The target is a RusA family crossover junction endodeoxyribonuclease from Actinomycetes, or possibly one domain of it: MISFFVPGTPAGQGSKTFYGKGRMAESSKKLKPWRDEVTRVAKLHALDAPIDLPVRVYATFWIERPGRPKFADYPATPFDLDKLCRGVGDALQQSGLLKDDSRIVTWVAKKRWALDTPGASISIEPVTPAD

The starting binder is a 122-residue nanobody: QVQLQESGGGSVQAGGSLTLSCAASGYTDSLPVTGWFRQAPGKENEGVAAILLDFGGTTYADSVKGRFTISRDNAKDTVYLRMNSLKPEDTAIYYCASGPIFDLSSPRADYWGQGTQVTVSS

The site is largely made of strands. The nanobody's CDR3 loop runs along the target's N-terminus, making backbone-to-backbone hydrogen bonds with Met1, Ser3 and Phe5, and reaches His45 on a target helix. CDR2 covers a strand surface that includes target Tyr58, Thr60, Val108 and Lys110, while CDR1 meets target Ser3, Ser121 and the loop residue Leu115.

Numbering is sequential along each chain and follows no antibody scheme. Every replacement is made in the binder, and each variant is compared with its parent, the best design so far. However plausible they look, all the structures and binding effects here are computed, and none is measured.

Q: Binder Asp54 hydrogen-bonds to target Thr60 and forms a salt bridge with Lys110, while binder Arg108 grazes target Leu44. What do D54Y and R108W do together?

A: They are expected to hurt badly, and the model cannot place the variant reliably. Losing the charge pair with target Lys110 is a plausible cause, but either bulky ring could contribute.

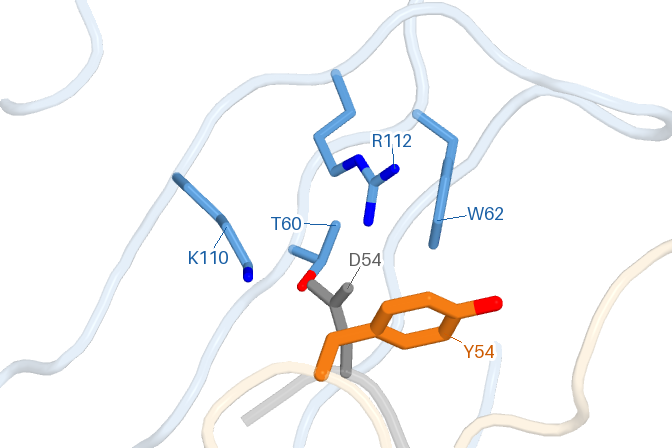
D54Y overlaid on the parent's pose, with the old side chain gray, the new one orange, and target Thr60, Trp62, Lys110 and Arg112 blue. Here and below, any dashes link polar atoms that lie close in one sampled model; the text goes by what most predictions agree on, which may be fewer bonds.

Q: Val33 in CDR1 rests against target Ser3. Does V33I change the outlook?

A: The variant is about as likely to bind as the parent, by the model, and is not kept. Ile33 meets the same serine, so its extra carbon seems tolerated without finding anything new.

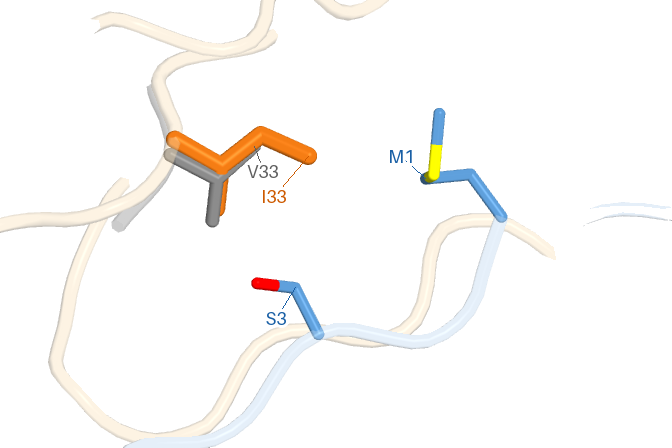
V33I beside target Met1 and Ser3.

Q: Binder Leu52 nestles among target Met1, Tyr58 and Ser123. What if L52R is combined with V33F, at the contact with target Ser3?

A: Binding becomes far less likely, by the model, and no dependable arrangement emerges. A long, charged arginine may fit poorly where leucine meets methionine and an aromatic ring, or phenylalanine may crowd position 33.

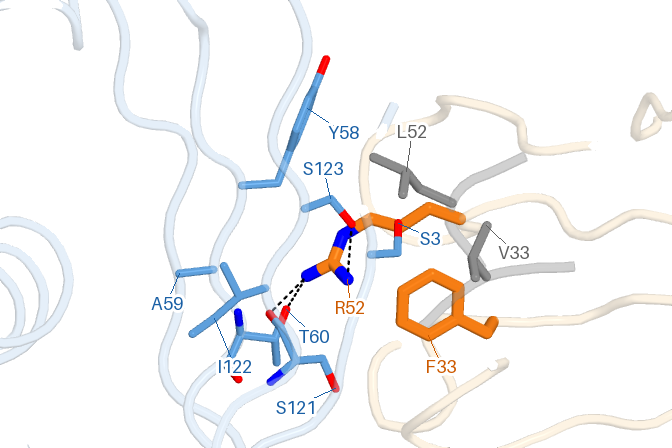
L52R and V33F among target residues including Ser3, Tyr58 and Ser123.

Q: Binder Pro32 lightly brushes target Ser3, Phe4 and Ser121, and binder Phe102 pairs its backbone with that of target Ser3. How do P32Q and F102H fare?

A: This pair is expected to hurt severely, and its contacts cannot be trusted. Removing proline may loosen CDR1, and histidine puts a more polar ring in the paired stretch of CDR3, but their effects cannot be separated.

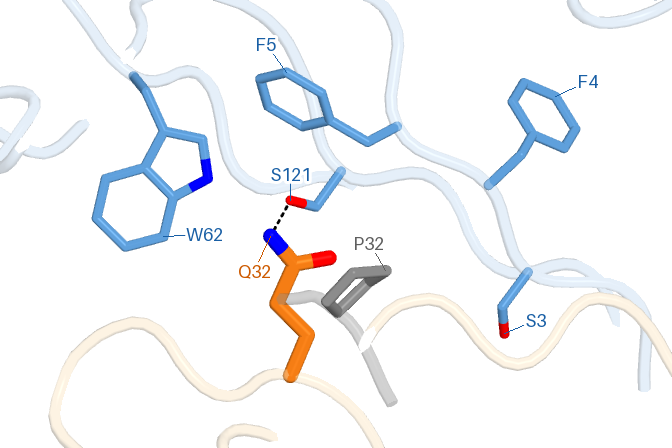
P32Q near target Ser3, Phe4, Phe5, Trp62 and Ser121.

Q: Ile101 in CDR3 leans on His45 of the target helix. What comes of I101Y?

A: By the model, this single replacement makes the nanobody much less likely to bind. Its position on the target is uncertain. The space between helix and strand probably suits a compact, nonpolar side chain better than a long ring tipped with a hydroxyl.

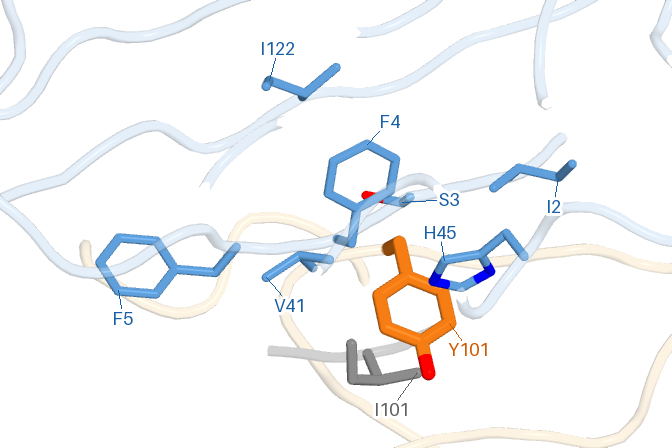
I101Y overlaid on the parent's pose, with target residues including Phe4, Val41 and His45.

Q: Binder Phe102 holds target Ser3 through backbone atoms. What does adding a side-chain hydroxyl with F102Y do?

A: It is expected to hurt, and the complex is too uncertain to read. Tyrosine can make the same backbone bond, so the parent's contacts do not explain the loss.

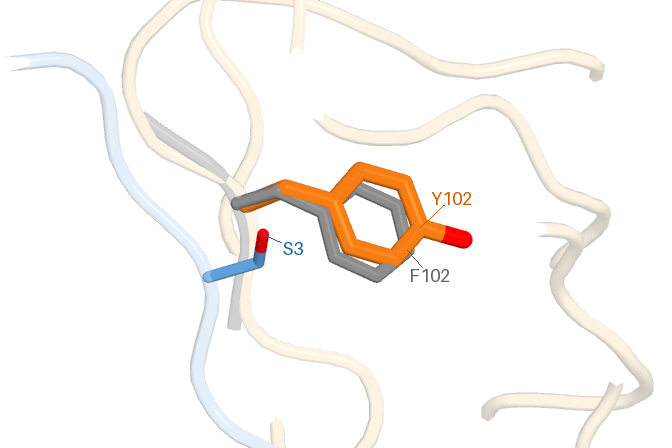
F102Y next to target Ser3.

Q: The ring of Phe55 in CDR2 lies against target Tyr58, Ala59, Val108 and Lys110. What happens with F55S?

A: The variant is far less likely to bind, by the model, and has no well-defined placement. Serine is small and polar, and presumably cannot cover the largely nonpolar patch that the ring buries.

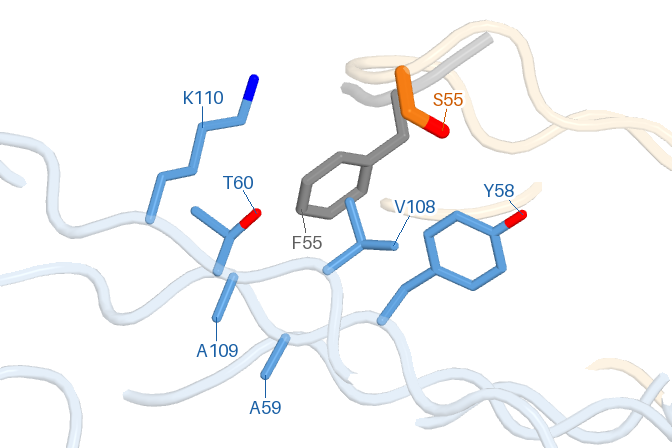
F55S overlaid on the parent's pose, with target residues including Tyr58, Ala59, Val108 and Lys110.

Q: Binder Val33 contacts target Ser3, and binder Thr58 only just reaches target Glu125. What is the effect of V33N with T58W?

A: Together they are expected to hurt greatly, leaving no credible picture of the interface. Position 33 may need a nonpolar side chain, or tryptophan may be too large for its place in CDR2.

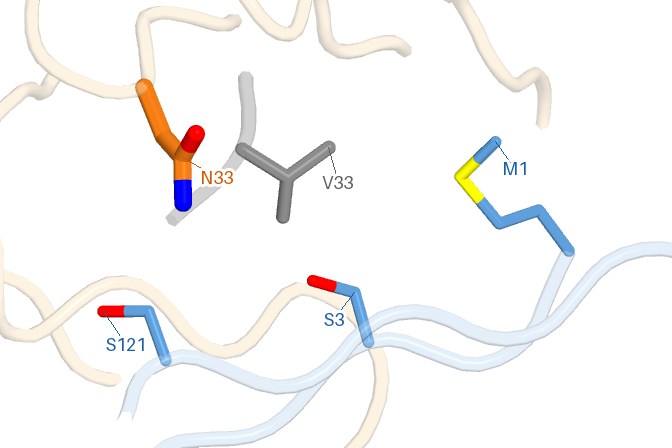
V33N with target Met1, Ser3 and Ser121.

Q: Binder Phe102 is backbone-bonded to target Ser3, and binder Arg108 skims target Leu44. How does F102Y fare alongside R108M?

A: By the model, binding is much less likely, and the geometry is unresolved. The setback exceeds that of F102Y alone, which suggests that replacing Arg108 adds a cost in this background despite its slight contact.

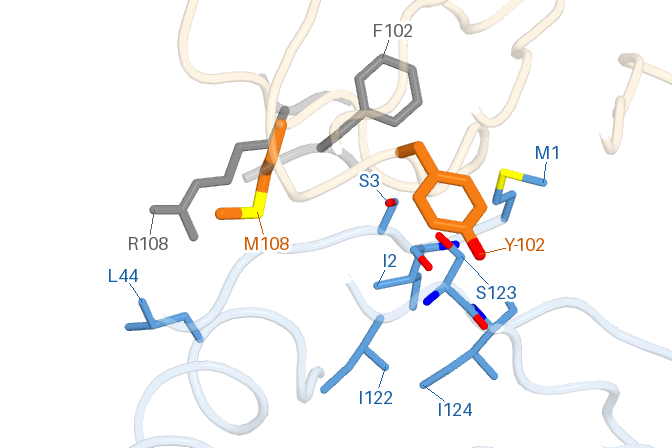
F102Y and R108M overlaid on the parent's pose, with target residues including Met1, Ile2, Ser3 and Leu44.

Q: Asp29 in CDR1 sits against target Leu115, while Ser105 in CDR3 has no lasting contact. What do D29Q and S105N bring?

A: They are expected to help, and this variant becomes the parent. Gln29 lies against target Trp62, Leu115 and Asp116, and hydrogen-bonds to Asp116 and to the backbones of Leu115 and Thr117. Binder Asn105 merely grazes target Met1. A longer, neutral amide plausibly suits this loop better than a negative charge near Asp116, although neither replacement is tested alone.

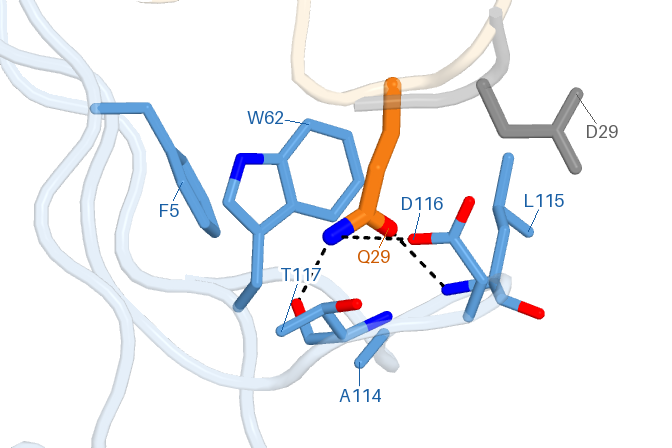
D29Q with target residues including Trp62, Leu115, Asp116 and Thr117.

Q: Binder Pro100 shares a backbone hydrogen bond with target Phe5, and binder Asn105 is at the fringe of target Met1. What about P100I with N105I?

A: This variant is less likely to bind, by the model. Ile100 keeps the bond and adds packing against Phe5, and Ile105 still hardly reaches Met1. However, binder Ser30 loses the contact it has with Phe5 in the parent. The isoleucine may displace a neighbor, or CDR3 may miss proline's rigidity.

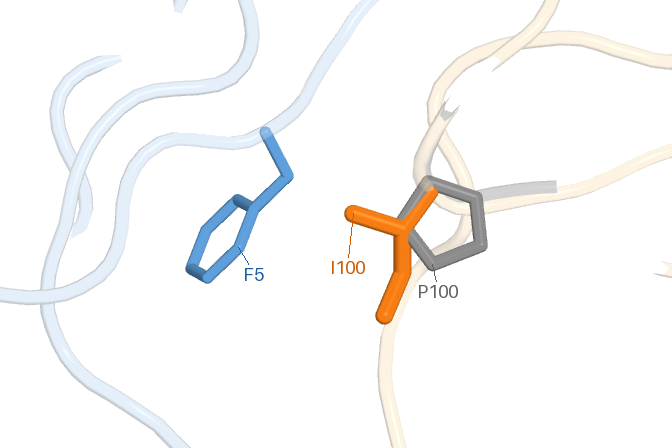
P100I beside target Phe5.

Q: What follows from I101T, where the binder's isoleucine presses on target His45?

A: The replacement is expected to hurt. Thr101 still touches His45, but probably offers it less nonpolar surface. Taken with the tyrosine result, this points to a preference for a medium-sized hydrophobic side chain.

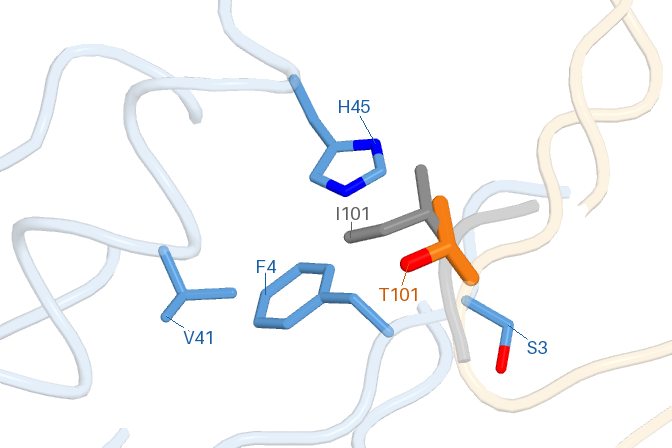
I101T with target Ser3, Phe4, Val41 and His45.

Q: In the current parent, binder Asp54 makes only glancing contact with target Thr60, Trp62 and Lys110. What does D54A do?

A: It makes binding less likely, by the model. Ala54 hydrogen-bonds to Lys110 through its backbone, but its side chain has no polar group. Aspartate's negative charge may be useful near that lysine even without a steady salt bridge.

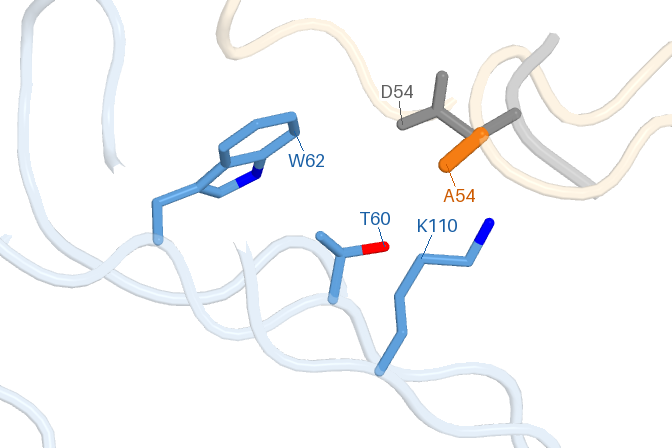
D54A with target Thr60, Trp62 and Lys110.

Q: Gly57 in CDR2 scarcely reaches target Tyr58. How does G57S fare?

A: By the model, the variant is more likely to bind, and it becomes the parent, carrying D29Q and S105N too. Ser57 both hydrogen-bonds to the tyrosine and rests against it. A small polar side chain appears to bridge a gap that glycine leaves open.

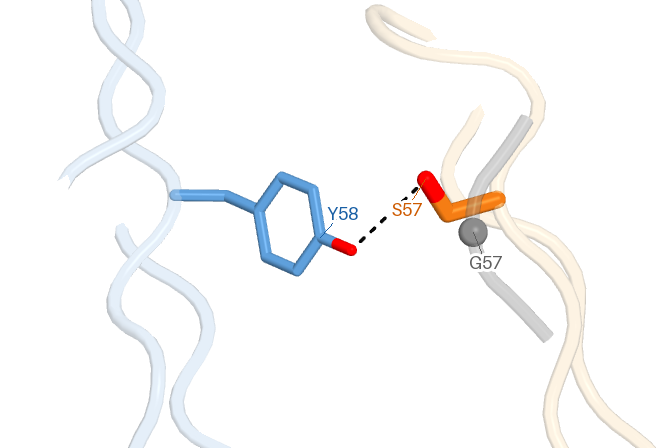
G57S beside target Tyr58.

Q: Binder Pro100 pairs with the backbone of target Phe5, and binder Asp103 now lies against target Ile2. What results from P100A with D103I?

A: The combination is expected to hurt. Ala100 preserves the backbone bond and Ile103 reaches target His45 as well as Ile2, but binder Pro32 loses its packing against target Phe4. A shift in how the loops sit may outweigh the added contact, and either replacement could cause it.

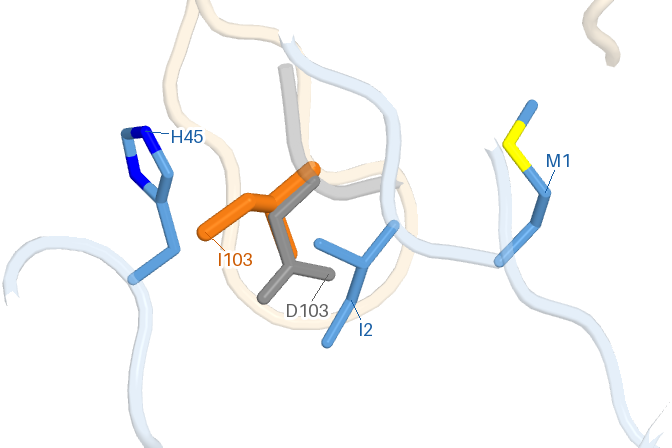
D103I with target Met1, Ile2 and His45.

Q: Thr34 in CDR1 has no persistent contact with the target. Does T34S matter?

A: It is expected neither to help nor to hurt, so the parent stays. Ser34 also keeps clear of the target. Binder Gln29 trades its hydrogen bond to target Asp116 for one to the backbone of Leu115, apparently an even exchange.

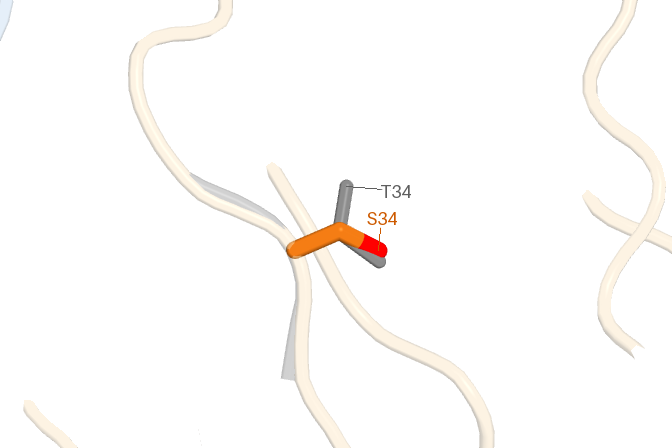
T34S, with no target residue near enough to draw.

Q: Binder Ser30 rests on target Phe5, and binder Ile101 on target His45. What happens when S30I accompanies I101T?

A: The nanobody is less likely to bind, by the model. Thr101 stays on His45, but Ile30 has no stable contact. Binder Gln29 also loses its bond to target Asp116, and binder Pro32 its packing against target Phe4. CDR1 may be unsettled, though I101T is already unfavorable alone, so the share of S30I is unclear.

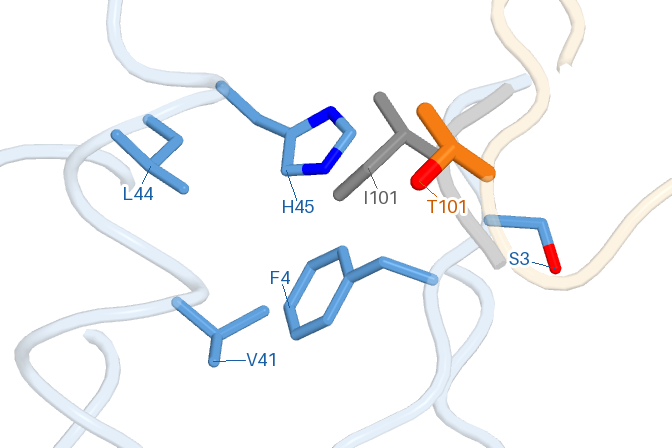
I101T with target Ser3, Phe4, Val41, Leu44 and His45.

Q: Binder Pro32 sits against target Phe4 and Ser121, and binder Pro100 bonds to the backbone of target Phe5. How do P32S and P100A fare?

A: They are expected to hurt. Ser32 hydrogen-bonds to target Ser3 in place of the old packing, Ala100 retains its backbone bond, and binder Asp103 no longer lies against target Ile2. Without the prolines, both loops may be more flexible than a new hydrogen bond can make up for.

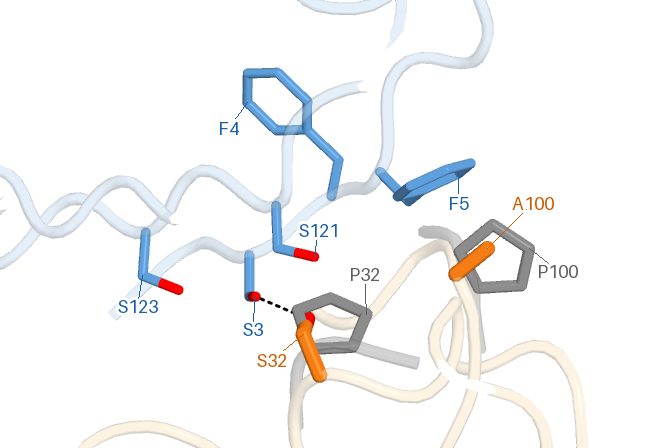
P32S and P100A with target Ser3, Phe4, Phe5, Ser121 and Ser123.

The best design overall carries D29Q, G57S and S105N. By the model it is far more likely to bind than the starting nanobody, with moderate confidence in the predicted interface. Its sequence is: QVQLQESGGGSVQAGGSLTLSCAASGYTQSLPVTGWFRQAPGKENEGVAAILLDFGSTTYADSVKGRFTISRDNAKDTVYLRMNSLKPEDTAIYYCASGPIFDLNSPRADYWGQGTQVTVSS

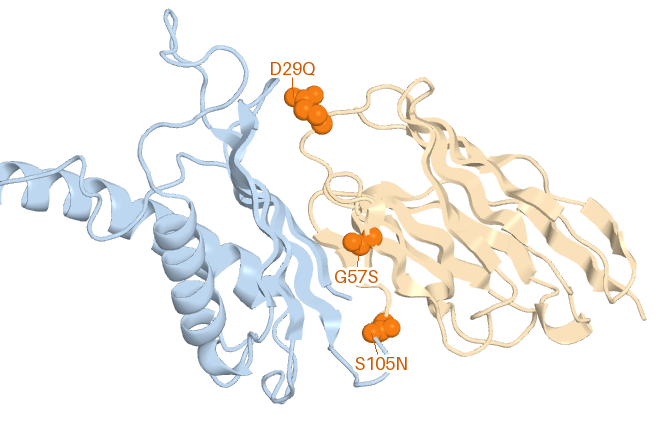
The whole final complex, with the target pale blue, the binder pale orange and the side chains that differ from the start as orange spheres.

For this target, the predictions favor a CDR3 whose Pro100, Phe102 and Leu104 pair backbones with target Phe5, Ser3 and Met1. Side chains matter along that stretch too: binder position 101 does best with a medium, nonpolar isoleucine against target His45, and position 102 with phenylalanine rather than tyrosine. Binder Asp103 against target Ile2 and binder Arg108, which in the final design hydrogen-bonds to the backbone of target Leu44, also seem worth keeping.

In CDR2, they favor hydrophobic Leu52 and Phe55 around target Tyr58, edged by polar partners: binder Asp54 near target Thr60 and Lys110, binder Ser57 bonded to Tyr58, and binder Thr59 bonded to target Glu125. In CDR1, they favor valine or isoleucine at 33 and, on the evidence of a paired replacement, a neutral glutamine at 29 reaching the target's Leu115 to Thr117 loop.

The predictions argue against shrinking binder Phe55 to serine, removing the charge at 54, or making 101 bulky or polar. Variants that replace binder Pro32 or Pro100 also all fall behind, though each carries a second change. Several of them gain one contact while losing another elsewhere, so the favored additions are those that leave the rest of the interface well seated.